The target is a ResA-related thiol:disulfide oxidoreductase from Brachybacterium, or possibly one domain of it.

Target sequence: MEIPPEVRAAPLEVRGTTYSGDDFDSAALRGAPLVINVWYASCPPCRVEAPALKAVHADYGPPGVEFVGVNTRDKAGPAAAFEETFGITYPSIPDPDGAVIASMDGSVSPNAVPTTLILDAEGRVAARITNAADQSTLESLLDAVLEEGA

Its site combines loop residues (Tyr40, Ala41, Ser42, Arg73, Asp74 and Lys75) with helical ones (Pro44, Arg47, Gly77, Pro78, Ala81, Phe82, Glu84, Thr85 and Phe86).

The starting design is a 72-residue helical minibinder: DELEKDIRKLIKFIEHYLYAREDLEEKLEERARGNLSEKERKKIEKLIKFYRAILKELEEDIVETIEKIASQ

In silico complex, binder last:
């Protein structure tokens, strides 16, 4: 689902401590699009989409497009095993209590995992993908959002 | 409403456990058959390690959810 700029809601803030112990704040990343991937390791379609996310992150990632995961269930061990297995190198925030998801202003349902949000350079939700994302869809959406910021 | 939410959570954990266990069994059988290149063997070992990790987490989640339901 792609959202035209004129009807985008207010900027979304995503904040938390990543599995590595670093503080993450999406407000510090304004000026570039942000991909937010909501996932957990035992989720079969999360494994299906992981190659696409890896590829898009390799092609579009910082300094161009920022990436963060929000992991709804896993302790650090299973999350790290997933990341190592599928080659995911952007950080994730553990959210077992659902506080980060709840702060996303209804953009993500806890029962709709995986969900991928693309925020524009101003932090507004520009696109939402429910279920497994594919590489061509991610690329088309990111190209559109990047073109807006040019 | 809380009880219904916990029961739905338990059902999801059990479904994911069964899928992950089936996938693990498949990889263990692939390893046991042999005829794997070194690259293929390393990939299968990574997958086995991954499935064992998520099965352990799911077992903990299942037990915890059952205990929460039973306390209601």
């Amino acid at each position: 689902m792609e959202i035209p700029p004129e009807v985008r809601a207010a900027p979304l803030e995503v904040r938390g401590t990543t599995y590595s112990g670093d503080d993450f704040d999406s407000a510090a990343l304004r000026g570039a699009p942000l991909v937010i991937n909501v996932w957990y390791a035992s989720c079969p379609p999360c494994r299906v989409e992981a190659p696409a996310l890896k590829a898009v992150h390799a092609d579009y990632g910082p300094p161009g497009v920022e990436f963060v995961g929000v992991n709804t269930r896993d302790k650090a061990g299973p999350a790290a095993a997933f990341e190592e297995t599928f080659g995911i190198t952007y950080p994730s925030i553990p959210d077992p209590d659902g506080a980060v998801i709840a702060s996303m202003d209804g953009s993500v349902s806890p029962n709709a995992v995986p969900t991928t949000l693309i925020l524009d350079a101003e932090g507004r939700v520009a696109a939402r993908i429910t279920n497994a994302a594919d590489q061509s869809t991610l690329e088309s959406l990111l190209d559109a959002v990047l073109e807006e910021g040019a | 409403d809380e009880l219904e939410k916990d029961i739905r959570k338990l059902i999801k954990f059990i479904e994911h456990y069964l899928y992950a266990r089936e996938d693990l069994e498949e990889k263990l059988e692939e390893r046991a058959r042999g005829n794997l290149s070194e690259k293929e063997r390393k990939k299968i070992e990574k997958l086995i390690k991954f499935y064992r990790a998520i099965l352990k987490e799911l077992e903990e989640d299942i037990v915890e959810t059952i205990e929460k339901i039973a306390s209601q």

Each candidate adds mutations to the parent sequence, the best design up to that point. Every structure, and every gain, loss or lack of change, is a computed estimate and not a measurement.

## Candidate 1

K12L and E60D give a predicted loss. The binder gives up a positive charge in its first helix and shortens an acid in its second. Neither the starting design nor this candidate docks reliably, so contacts cannot explain the result.

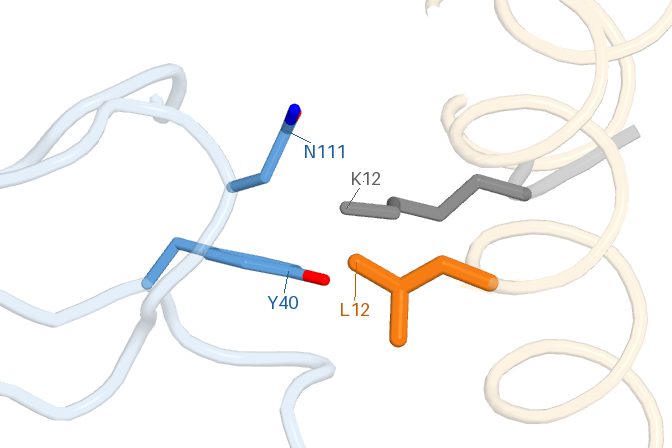
K12L near target Tyr40 and Asn111, with the old side chain gray, the new one orange and target residues blue. These views use one predicted model apiece and draw its polar contacts as dashes; the discussion ignores those that don't recur across predictions.

## Candidate 2

With L58A and E60D, predicted binding is weaker. Both mutations shorten side chains on the binder's second helix, and its placement stays uncertain.

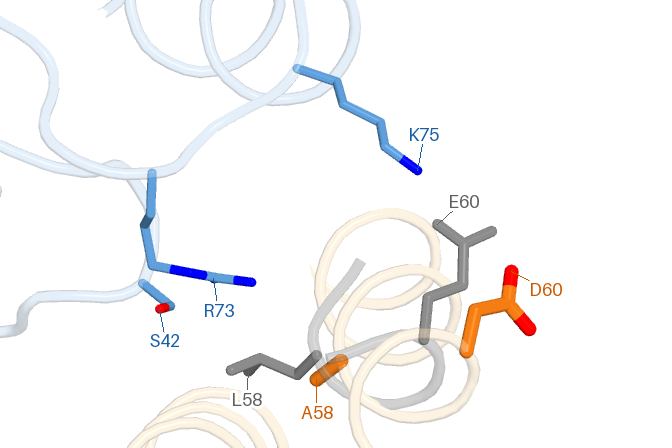
L58A and E60D with target Ser42, Arg73 and Lys75.

## Candidate 3

I54Q on its own brings a predicted loss. A polar amide replaces a branched hydrocarbon on the second helix. The position may prefer a nonpolar residue, but there is no dependable pose to check.

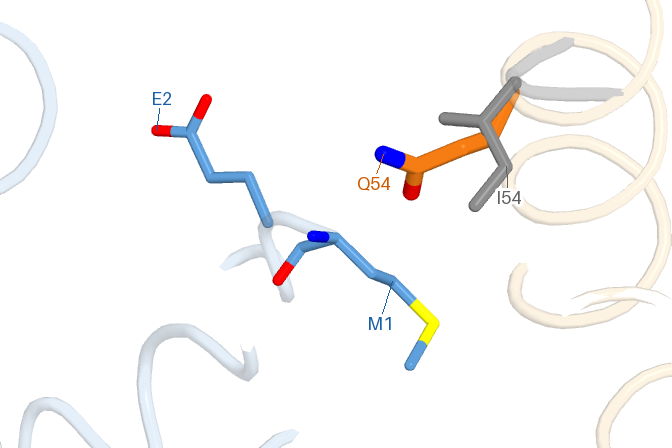
I54Q near target Met1 and Glu2, with the old binder laid onto the new pose.

## Candidate 4

Y51F together with D61N weakens predicted binding. The binder loses a hydroxyl and a negative charge, and still finds no settled position on the target.

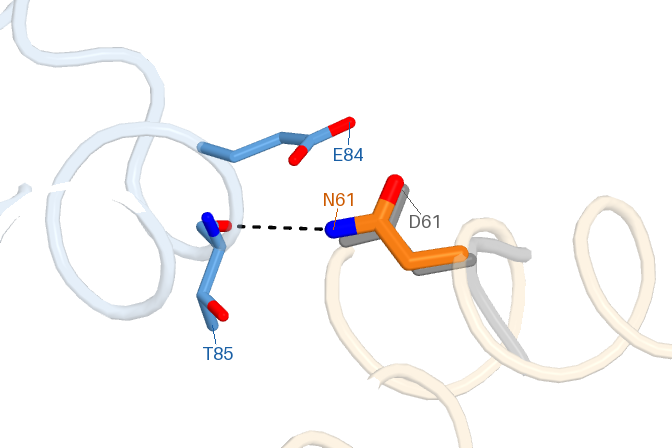
D61N near target Glu84 and Thr85, with the old binder superimposed on the new pose.

## Candidate 5

For Y19M and D61Y, the result is a predicted loss. A flexible side chain replaces a ring on the first helix, and a ring replaces an acid on the second. Docking is too uncertain to suggest a cause.

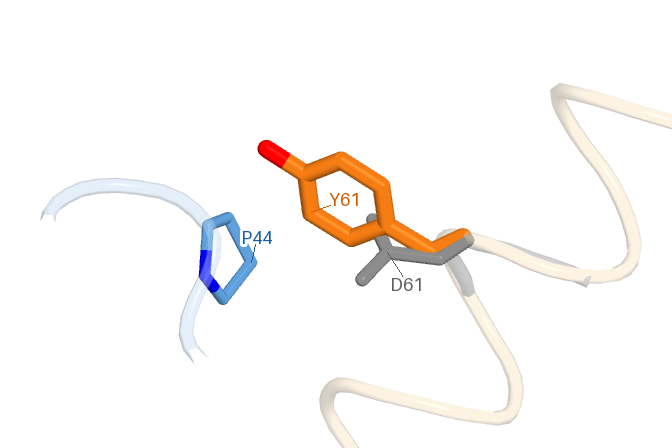
D61Y near target Pro44, with the old binder overlaid on the new pose.

## Candidate 6

Predicted binding is weaker with F50E and E57R. These make an aromatic position acidic and reverse a charge, both on the second helix, without yielding a trustworthy pose.

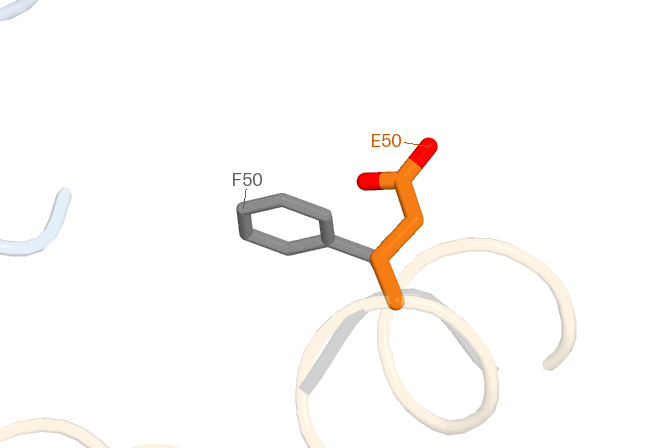
F50E with the old binder laid onto the new pose and no target residue close enough to draw.

## Candidate 7

A53T and D61N lead to a predicted loss. Threonine suits helices less well than alanine, which could contribute, but the interface remains unresolved.

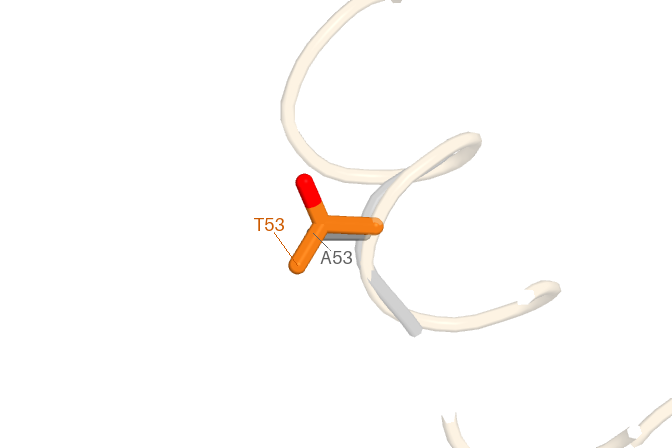
A53T with the old binder overlaid on the new pose and no target residue near enough to show.

## Candidate 8

Combining H16L with D61W makes predicted binding weaker. Added hydrophobic surface on both helices does not anchor the binder, and the parent sequence is still the starting design.

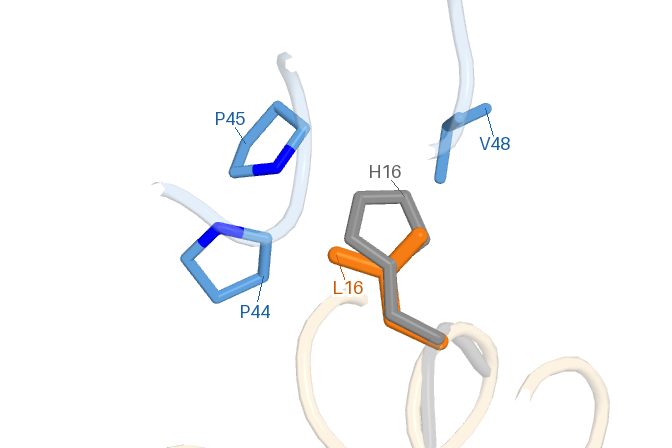
H16L near target Pro44, Pro45 and Val48, with the old binder superimposed on the new pose.

## Candidate 9

D23E and E57Q produce a predicted gain. The binder now has a credible pose. Its Gln57, on the second helix, hydrogen-bonds to target Asp74 and the backbone of target Lys75, and rests against target Asp74 and Pro78. The former glutamate would probably be repelled by that aspartate, whereas a neutral amide of similar size can donate a hydrogen bond to it.

Binder Glu23, on the first helix, has no lasting target contact. That points toward Gln57, although the mutations are not tested separately. Both enter the parent sequence.

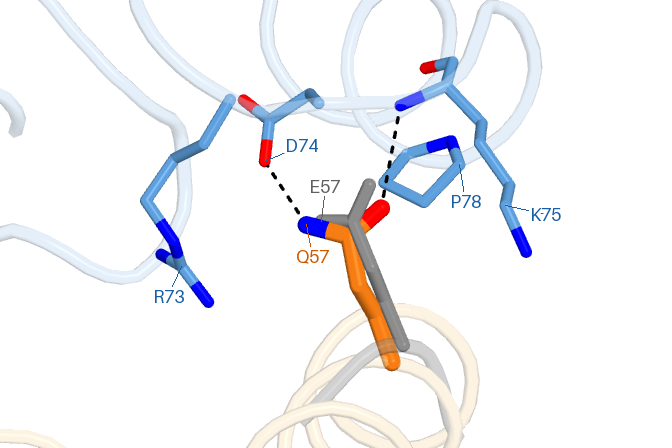
E57Q with target Arg73, Asp74, Lys75 and Pro78.

## Candidate 10

L58N and E60L cause a large predicted loss. In the parent sequence, binder Leu58 lies against target Ser42 and binder Glu60 forms a salt bridge with target Lys75. The mutations make the first position polar and strip the charge from the second, and the pose becomes unreliable again. Either or both could be responsible, and neither is kept.

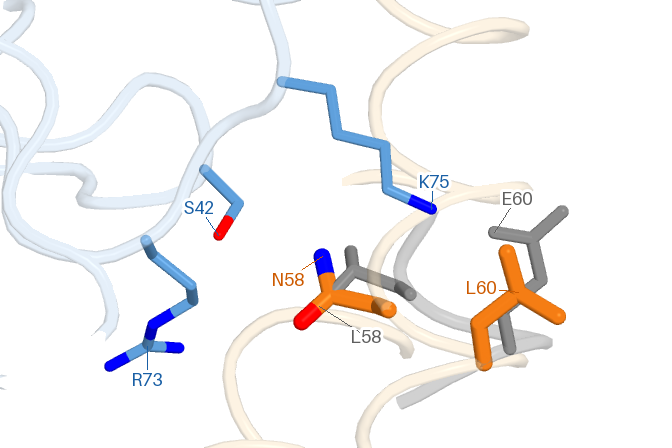
L58N and E60L beside target Ser42, Arg73 and Lys75.

## Candidate 11

With H16E and A53L, predicted binding is much stronger. Binder His16, on the first helix, lay against target Tyr40 and Pro44 and hydrogen-bonded to the backbone of target Ser42. Glu16 still leans on target Tyr40, while hydrogen-bonding to target Tyr40 and Ser42 and forming a salt bridge with target Arg73. A carboxylate seems well matched to this cluster of hydroxyls and positive charge.

On the second helix, Leu53 packs against target Pro78, which Ala53 only grazed. Elsewhere, binder Leu47 meets target Phe86, binder Ile54 leaves target Ala41, and binder Lys12 comes close to the similarly charged target Arg73. Both mutations carry forward.

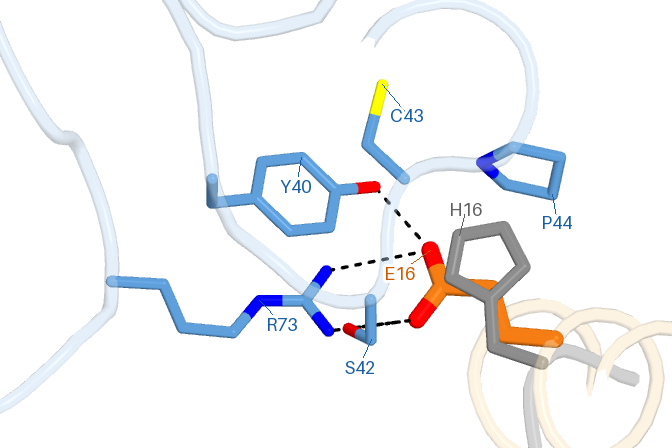
H16E among target Tyr40, Ser42, Cys43, Pro44 and Arg73.

## Candidate 12

L47E and F50L yield a predicted gain. Binder Leu47 covered target Thr85 and Phe86, whereas Glu47 just brushes Thr85. Binder Phe50 spread across target Ala41, Arg47, Ala81, Phe82, Thr85 and Phe86, and the smaller Leu50 keeps only Ala81, Phe82 and Thr85.

The mutated positions thus touch less of the target, but other parts of the second helix engage. Binder Lys46 makes a backbone hydrogen bond with target Thr85, binder Ile54 returns to target Ala41, and binder Gln57 regains its hydrogen bond to target Asp74. Less bulk may let the helix seat better. The pair joins the parent sequence.

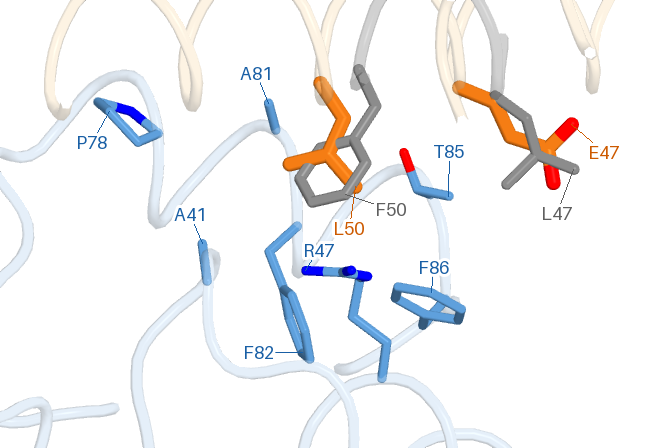
F50L and L47E with target Ala41, Arg47, Pro78, Ala81, Phe82, Thr85 and Phe86.

## Candidate 13

After K46E and L58I, predicted binding is much weaker. Binder Lys46 rested on target Thr85 and shared a backbone hydrogen bond with it. Glu46 loses these contacts and sits against target Glu84, where like charges probably repel. Binder Ile58 touches target Ser42 just as leucine did, though its different branching could also carry a cost.

A new hydrogen bond from binder Lys12 to target Tyr40 and a salt bridge from binder Asp61 to target Arg73 do not compensate. The parent sequence stands.

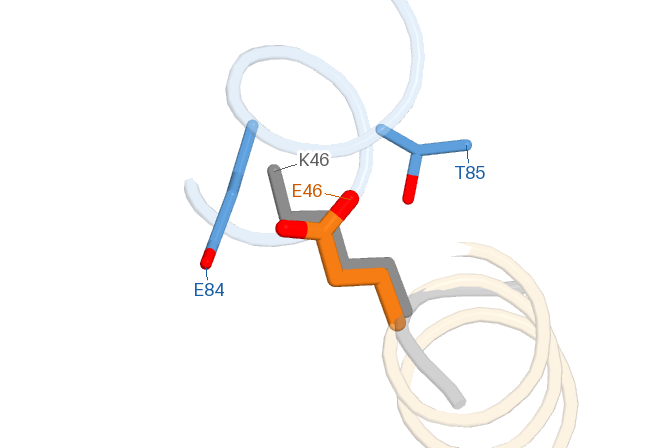
K46E beside target Glu84 and Thr85.

## Candidate 14

Y19D alone makes predicted binding stronger. Binder Tyr19, on the first helix, simply lay against target Pro44. Asp19 preserves that contact and adds a salt bridge to target Arg47, the likely source of the gain. The methionine tried here earlier could offer no such charge pairing. Y19D becomes part of the parent sequence.

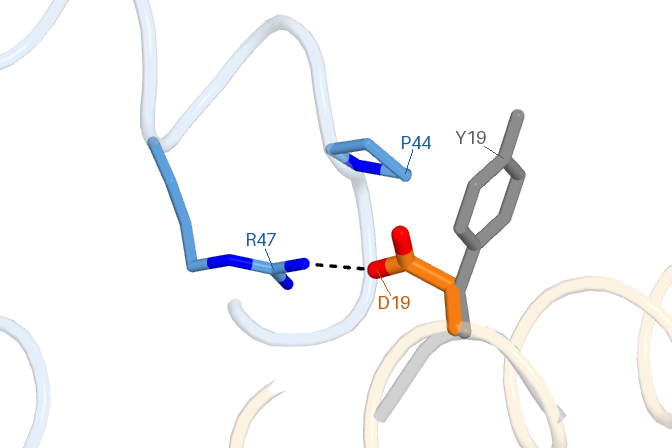
Y19D with target Pro44 and Arg47.

## Candidate 15

Y51M and Q57A result in a large predicted loss. Binder Met51 still lies along target Arg47 but lacks the hydroxyl with which Tyr51 hydrogen-bonded to it. Binder Ala57 holds none of the glutamine's contacts with target Asp74, Lys75 and Pro78.

The disruption extends along the second helix, as binder Lys43, Leu53 and Glu60 let go of target Thr85, Pro78 and Lys75, respectively. Binder Glu23 gains a salt bridge with target Arg47 and binder Lys46 meets target Glu84, but these fall short. The lost hydrogen bonds may have held the helix in place, and the candidate is dropped.

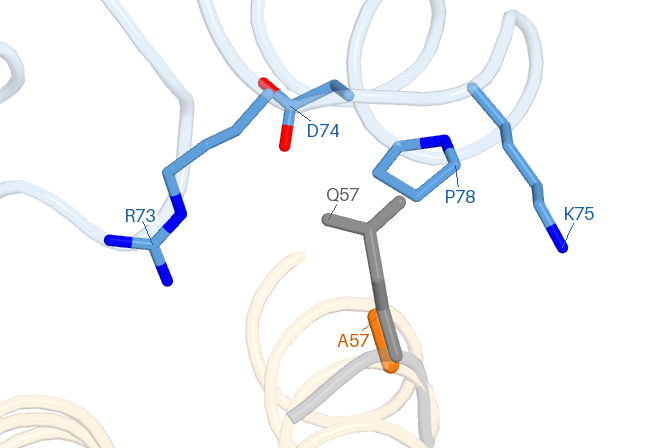
Q57A near target Arg73, Asp74, Lys75 and Pro78.

## Candidate 16

K12L and L53A leave predicted binding essentially unchanged. Binder Leu12 removes the like charge near target Arg73 but only skims that residue and target Tyr40. Binder Ala53 now manages to pack against target Pro78, as leucine did. Binder Lys49 gains a salt bridge to target Glu84, while binder Asp19 slips off target Pro44.

Leucine at position 53 therefore looks dispensable, hinting that H16E matters more in candidate 11, although opposing effects could be cancelling here. The parent sequence is retained.

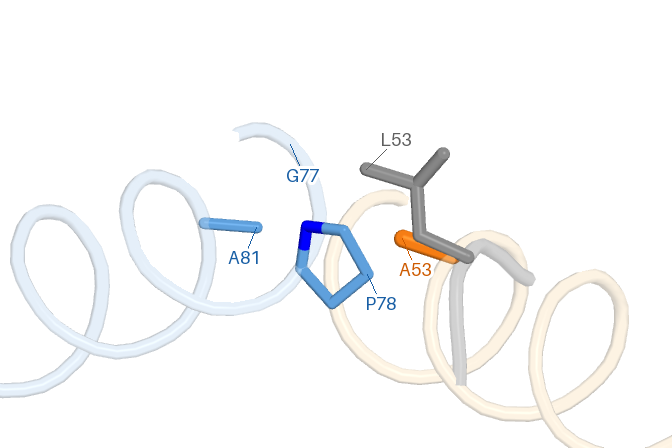
L53A with target Gly77, Pro78 and Ala81.

## Candidate 17

E16M and K46M bring a large predicted loss. Binder Met16 still lies against target Tyr40 and Ser42, but the glutamate's hydrogen bonds to them and its salt bridge to target Arg73 are gone. Filling this space without polar partners appears insufficient.

Binder Met46 keeps the backbone hydrogen bond with target Thr85 while shifting its packing to target Glu84, and it may share the blame. Binder Asp61 picks up a salt bridge to target Arg73 without rescuing the candidate, so neither mutation is kept.

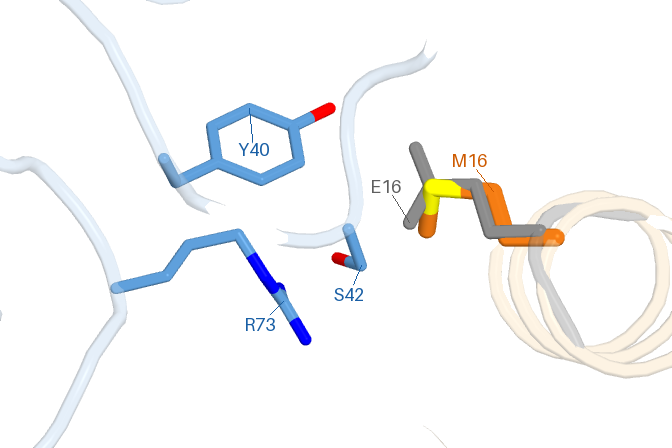
E16M with target Tyr40, Ser42 and Arg73.

## What the predictions favor

The best design is candidate 14, which carries H16E, Y19D, D23E, L47E, F50L, A53L and E57Q. Its modelled interface is well defined, and its predicted binding is much stronger than that of the starting design.

Final sequence: DELEKDIRKLIKFIEEYLDAREELEEKLEERARGNLSEKERKKIEKEIKLYRLILKQLEEDIVETIEKIASQ

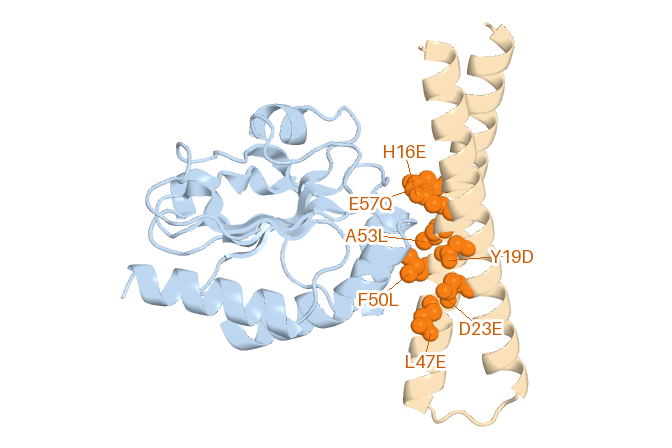
The whole final complex, with the target pale blue, the binder pale orange and side chains that differ from the start as orange spheres.

On the binder's first helix, the predictions favor acids facing the target's arginines. Binder Glu16 links target Tyr40, Ser42 and Arg73, and binder Asp19 pairs with target Arg47. Only the latter's benefit is isolated by a single mutation.

On the second helix, they favor a neutral amide, Gln57, beside target Asp74, supported by binder Tyr51 hydrogen-bonding to target Arg47 and binder Glu60 pairing with target Lys75. Binder Lys43 and Lys46 hold target Thr85. Between these polar anchors, moderately sized nonpolar residues fit: binder Leu50 against target Ala81, Phe82 and Thr85, and binder Ile54 and Leu58 by target Ser42. Binder position 53 appears to accept leucine or alanine against target Pro78.

The predictions argue against placing acids next to target Asp74 or Glu84, and against trading the polar anchors at binder positions 16, 51, 57 and 60 for nonpolar side chains, though this evidence comes from paired mutations. Extra bulk is not reliably helpful, and a new salt bridge elsewhere need not make up for a lost anchor.